The target was a thioredoxin from Mycoplasmopsis pulmonis, a member of a family of small proteins that carry out thiol–disulfide exchange.

Target sequence: METLLWKDAREKIKKGVNFVEFAAPWCPDCVMMKPVIEQVEQEIKNLNLPVNFYHVNADESGMFRKADAEVAVLRIPTHYIVKDGKQVFIGYEYFPKHILVEKIKELFK

Starting binder, an 87-residue miniprotein: MSRDDYEFRFFKFLRRVFRRYRNELSTKDPEEITRSFLEMFEALEGRDERRFEKEFRELVRRYPRLKAMLYEIKRELERIVREERAA

The site on the target comprised a helical stretch from P28 to Q39, the neighboring loop residues Y94, F95 and P96, and the start of the following helix, through I99. The binder approached it with helix 1 (D4, E7, F8, F11, L14, R15 and F18) and helix 2 (E31, T34, R35 and L38).

All structures and binding outcomes described here were predicted computationally, and none was measured. Each design was made from, and compared with, the best binder up to that point, termed the parent. All swaps were in the binder.

## Design 1: D4T

D4T was computed to be unfavorable. Aspartate had rested against target P96, and threonine kept that contact while also reaching I99. Elsewhere, binder E31 lost its packing against target P35. These small changes did not clearly explain the result.

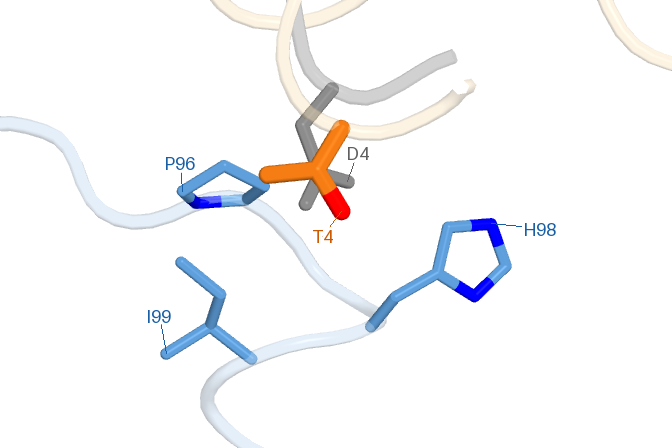
The D4T swap beside target P96, H98 and I99, with the old side chain in gray, the new one in orange and target residues in blue. These views use one predicted model apiece and draw its polar contacts as dashes; only those that persist from model to model count as bonds in the text.

## Design 2: F8K

The predicted effect of F8K was negative. Both side chains lay against target Y94, but a flexible lysine may have been a poorer partner for the tyrosine ring than phenylalanine was.

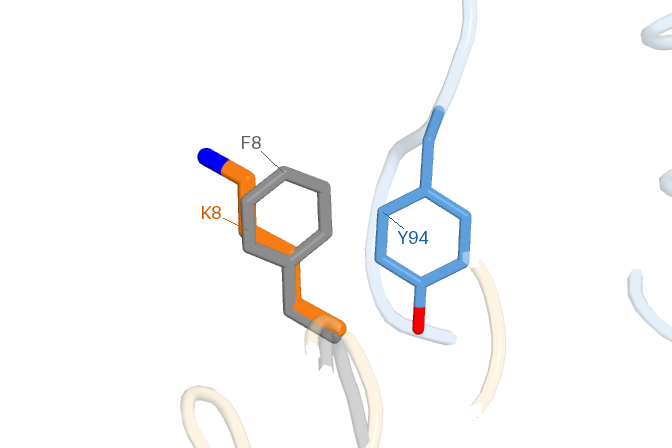
The F8K swap next to target Y94.

## Design 3: D4H, F11L and L38S

Together, D4H, F11L and L38S were expected to reduce affinity greatly, and the binder could not be placed reliably on the target. In the parent, D4 had touched target P96, F11 had sat among M32, M33 and Y94, and L38 had covered P35, V36 and Q39. Losing nonpolar bulk on both helices was a plausible cause, although the individual contributions could not be separated.

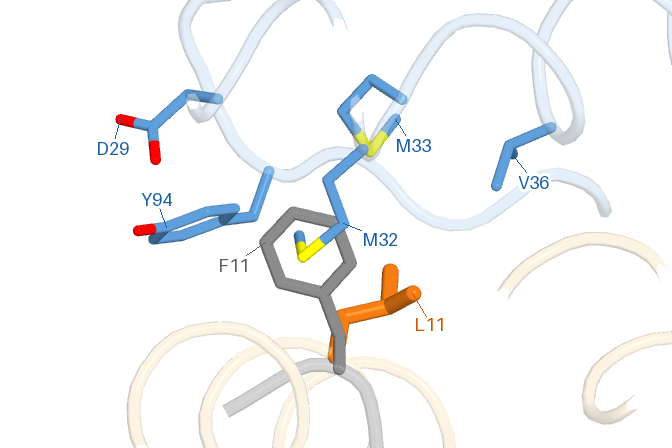
The F11L swap among target D29, M32, M33, V36 and Y94.

## Design 4: F11Y

F11Y was computed to be strongly unfavorable, leaving no well-defined complex. The swap added only a hydroxyl to the ring lodged against target M32, M33 and Y94. That largely nonpolar pocket probably accommodated the extra length and polarity poorly.

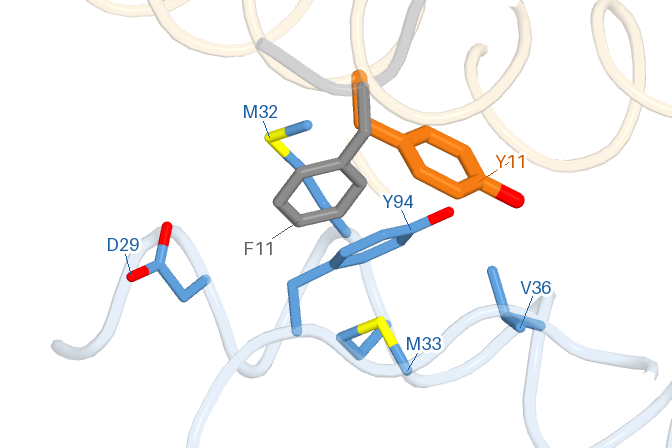
The F11Y swap with target D29, M32, M33, V36 and Y94.

## Design 5: F11I

F11I had a large negative predicted effect, and the binding mode became uncertain. Isoleucine is hydrophobic, but it is shorter than phenylalanine and branches near the backbone. The result suggested that the pocket at target M32, M33 and Y94 selected for shape as well as hydrophobicity.

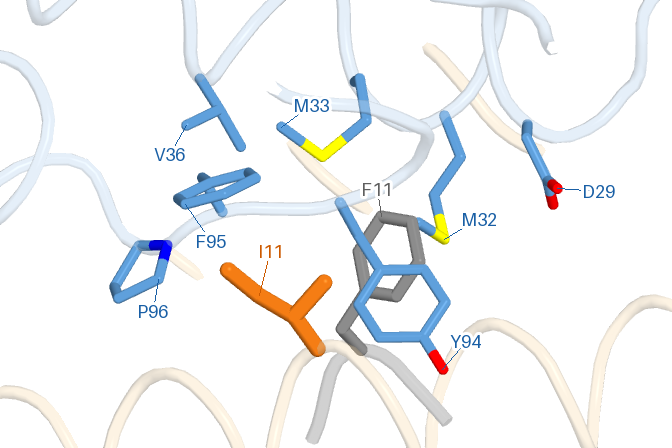
The F11I swap near target M32, M33, V36 and Y94 to P96.

## Design 6: T27S

T27S was expected to leave affinity essentially unchanged. Threonine and serine at this binder loop position both only grazed target V31, so removing a methyl group altered little at the interface. The swap was not kept.

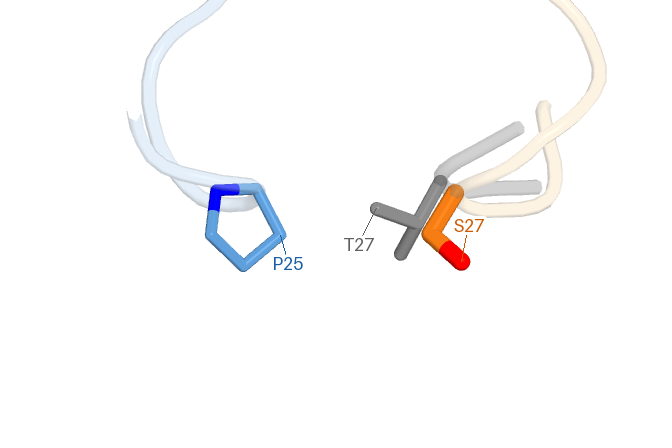
The T27S swap with target P25.

## Design 7: E7H, F11W and R35N

The combination of E7H, F11W and R35N was computed to be highly unfavorable and gave no dependable bound structure. Binder E7 had packed against target P96 and hydrogen-bonded to Y94 and the K97 backbone, while binder R35 had lain on target P35 and formed a salt bridge with E38. Loss of those polar interactions, or crowding by tryptophan at target M32, M33 and Y94, could have contributed.

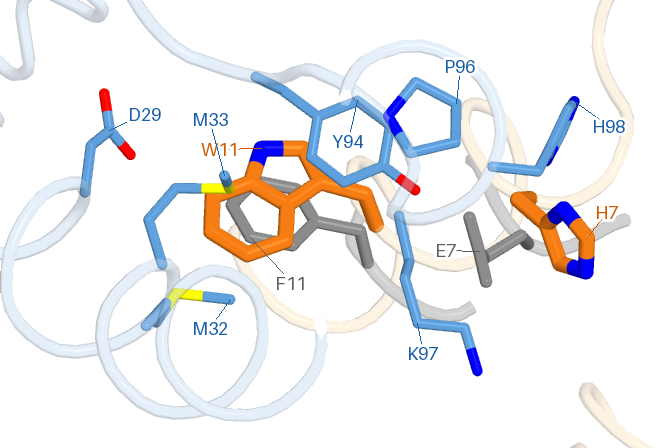
The F11W and E7H swaps near target M32, M33, Y94, P96 and K97.

## Design 8: T34G

A large reduction in affinity was predicted for T34G. Threonine had fitted against target M32 and P35, and with glycine the binder's placement was unresolved. Glycine offers no side chain for packing and tends to destabilize helices, either of which might have been responsible.

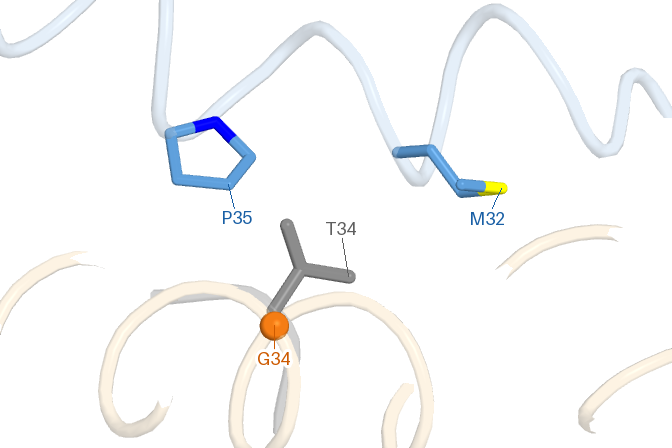
The T34G swap beside target M32 and P35.

## Design 9: E7A, F18V and L38G

The joint predicted effect of E7A, F18V and L38G was strongly negative, and no trustworthy complex emerged. Each swap shortened an interface side chain: E7 had engaged target Y94, P96 and K97, F18 had touched M32, and L38 had met P35, V36 and Q39. The loss could not be assigned to any one swap.

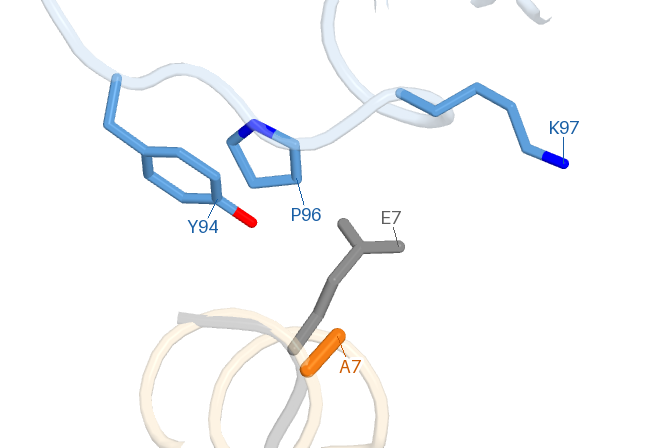
The E7A swap, with the variant laid onto the parent's pose, near target Y94, P96 and K97.

## Design 10: D4H

On its own, D4H was expected to reduce affinity. Histidine retained the contact with target P96 and added I99. Binder E7 also gained a hydrogen bond to target H98, and binder F11 reached target V36. These gains did not account for the outcome, showing that added contacts need not mean a better prediction.

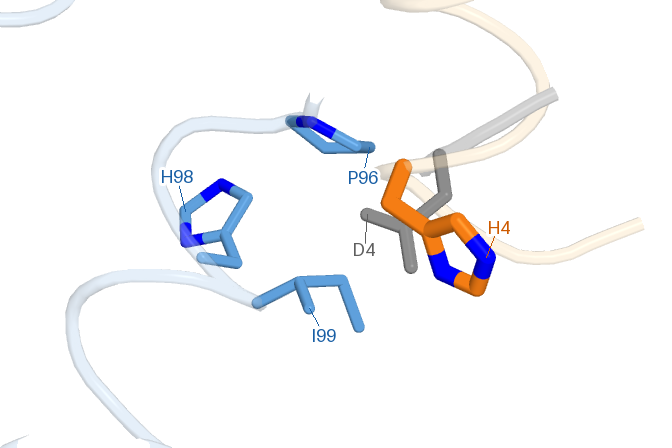
The D4H swap with target P96, H98 and I99.

## Design 11: E7Y

E7Y was computed to be very unfavorable, and the binder had no clear position on the target. Tyrosine presumably could not reproduce the hydrogen bonds from glutamate to target Y94 and the K97 backbone, and may have found no compensating fit near P96. The starting binder remained the parent.

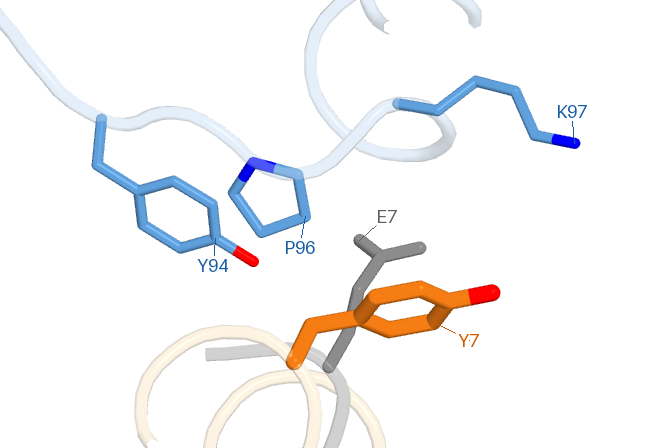
The E7Y swap near target Y94, P96 and K97.

## Design 12: E7F, F8K and R15K

E7F, F8K and R15K together were expected to enhance affinity, and this design became the parent. F7 gave up the glutamate's hydrogen bonds and packed along target Y94, F95 and P96. K8 stayed against target Y94, while K15 preserved the salt bridge to D29 and the contact with M32 and also packed against D29.

Elsewhere, binder R3, F11 and K12 gained contacts with target H98, V36 and Y94, respectively, whereas binder E31 lost target P35 and binder L38 lost target Q39. F8K had been unfavorable alone, but this design did not by itself reveal which swap supplied the gain.

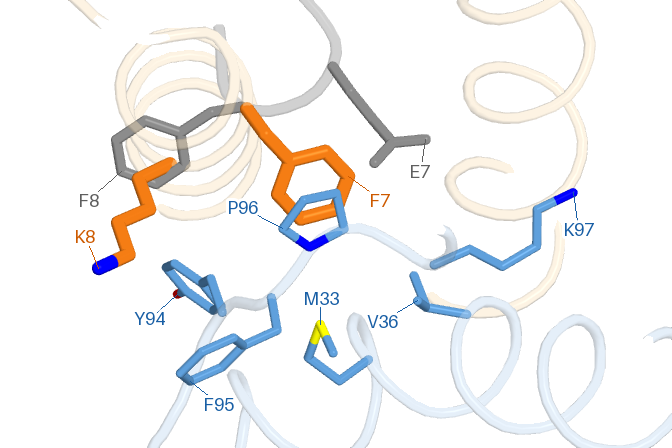
The E7F and F8K swaps with target M33, V36 and Y94 to K97.

## Design 13: F7E

The reversion F7E had a strongly negative predicted effect. Glutamate recovered its hydrogen bond to target Y94 and touched Y94 and P96, but not F95. Binder E31 and L38 regained their earlier contacts, and binder K12 lost target Y94.

Because K8 and K15 were retained, this comparison isolated F7 as important to the parent. Nonpolar coverage of the target loop appeared to be worth more than the hydrogen bond. The poor result for E7Y suggested that a ring hydroxyl was unwelcome here, although that swap had been made in a different parent.

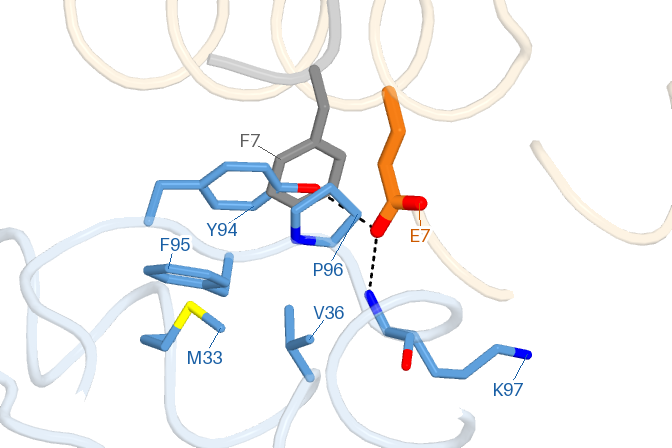
The F7E swap with target M33, V36 and Y94 to K97.

## Design 14: F11Y

In the new parent, F11Y was again expected to reduce affinity sharply. Phenylalanine had been surrounded by target M32, M33, V36 and Y94, and tyrosine yielded no reliable arrangement. The nearby swaps had apparently not made the pocket tolerant of a hydroxyl.

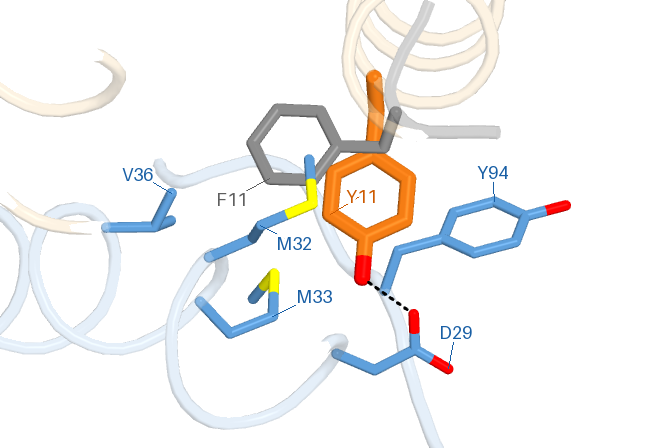
The F11Y swap among target D29, M32, M33, V36 and Y94.

## Design 15: T27S

This time T27S was computed to be favorable, and it was carried forward. Neither residue made a persistent contact with the target, so the contacts did not explain the gain or why the same swap had earlier been neutral. An indirect effect on the binder loop was possible.

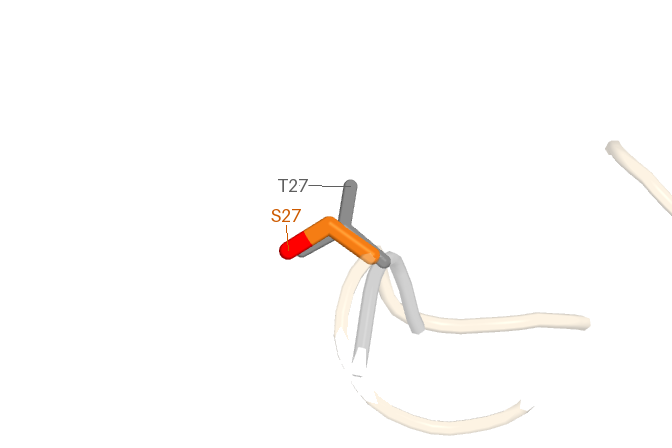
The T27S swap, with no target residue near enough to be drawn.

## Design 16: L38W

The predicted effect of L38W was large and negative, with the bound geometry left in doubt. Leucine had nestled against target P35 and V36. The much larger indole probably did not fit between binder helix 2 and the target helix.

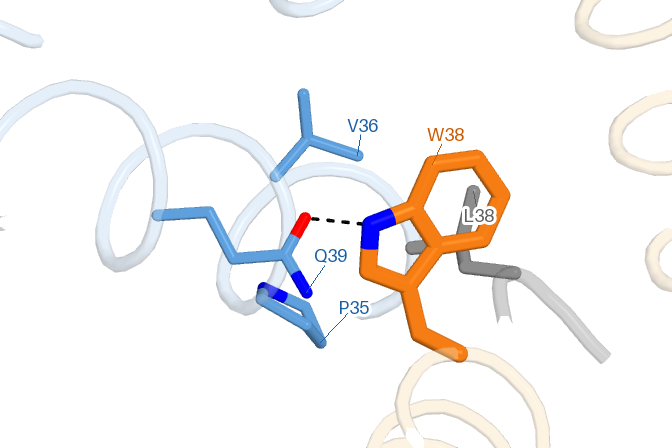
The L38W swap beside target P35, V36 and Q39.

## Design 17: F11Y

Made in the parent carrying S27, F11Y was once more computed to be strongly unfavorable, although here a complex could be modeled. Tyrosine kept contact with target M32, M33 and Y94 and hydrogen-bonded to the M32 backbone, but no longer touched V36. Binder K12 also lost target Y94, while binder E31 regained target P35. The new hydrogen bond apparently did not repay the cost of fitting a hydroxyl into the pocket.

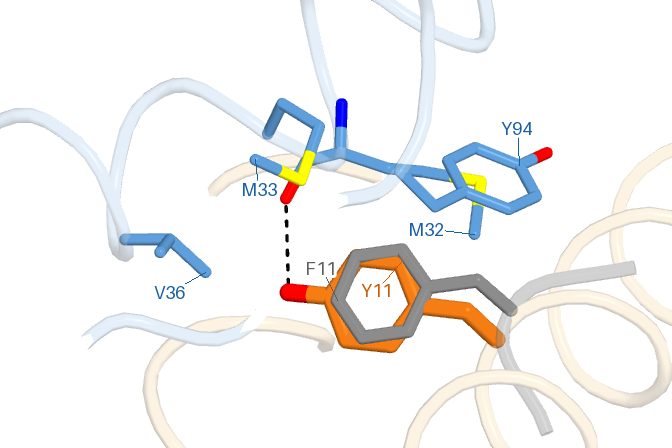
The F11Y swap with target M32, M33, V36 and Y94.

## Design 18: D4Y

D4Y was expected to enhance affinity and was adopted into the parent. Aspartate had by now only brushed target P96, whereas tyrosine packed against F95, P96 and I99. Binder F7 additionally reached target M33, and binder K8 lost its contact with target Y94.

Threonine and histidine at position 4 had also reached I99, yet both had been unfavorable. The larger ring's coverage of F95 may have made the difference, though those earlier swaps had been tested in the starting binder, which lacked F7.

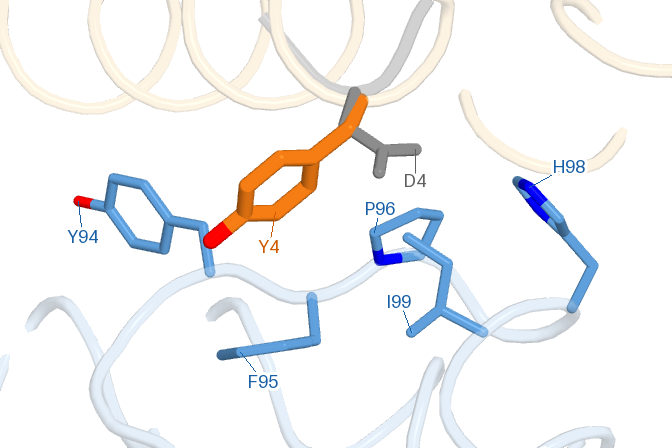
The D4Y swap near target Y94, F95, P96, H98 and I99.

## Design 19: R35F

R35F was computed to be highly unfavorable, and no convincing complex was obtained. Arginine had laid its aliphatic stem on target P35 and paired its charge with E38. Phenylalanine could not form that salt bridge, and may also have left the repulsion between binder E31 and target E38 uncompensated.

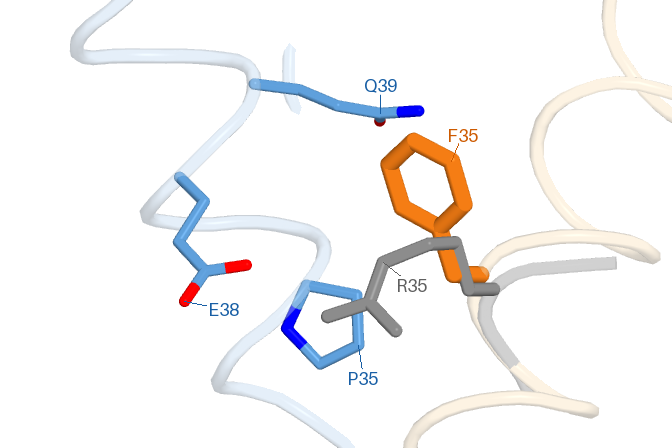
The R35F swap beside target P35, E38 and Q39.

## Resulting binder and target preferences

Design 18 was the best overall. It carried D4Y, E7F, F8K, R15K and T27S, and was computed to be far more favorable than the starting binder, with a confidently predicted interface.

Final sequence: MSRYDYFKRFFKFLKRVFRRYRNELSSKDPEEITRSFLEMFEALEGRDERRFEKEFRELVRRYPRLKAMLYEIKRELERIVREERAA

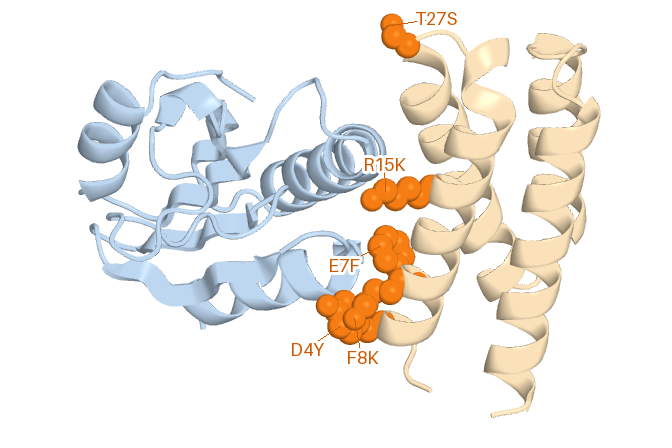
The whole final complex, with the target in pale blue, the binder in pale orange and side chains that differ from the start as orange spheres.

The predictions favored a row of aromatic side chains along one face of binder helix 1. Phenylalanine at position 11 filled the pocket formed by target M32, M33, V36 and Y94. Phenylalanine at position 7 covered target M33 and Y94 to P96, and tyrosine at position 4 extended that coverage to I99. Binder L14 and F18 added nonpolar contact with target M32, although neither was tested alone.

On helix 2, the predictions favored keeping a compact threonine at position 34 against target M32 and P35, and a medium-sized leucine at position 38 against P35 and V36. Complementary charges bordered this core, with binder K15, E31 and R35 paired to target D29, K34 and E38, respectively. Of these, only R35 was probed by a single swap.

The changes most clearly disfavored in the predictions were tyrosine or isoleucine at position 11, tyrosine or glutamate at position 7, glycine at position 34, phenylalanine at position 35 and tryptophan at position 38. The site thus appeared to prefer nonpolar side chains of closely matched shape, and extra bulk or an added hydrogen bond was not enough in itself to improve predicted affinity.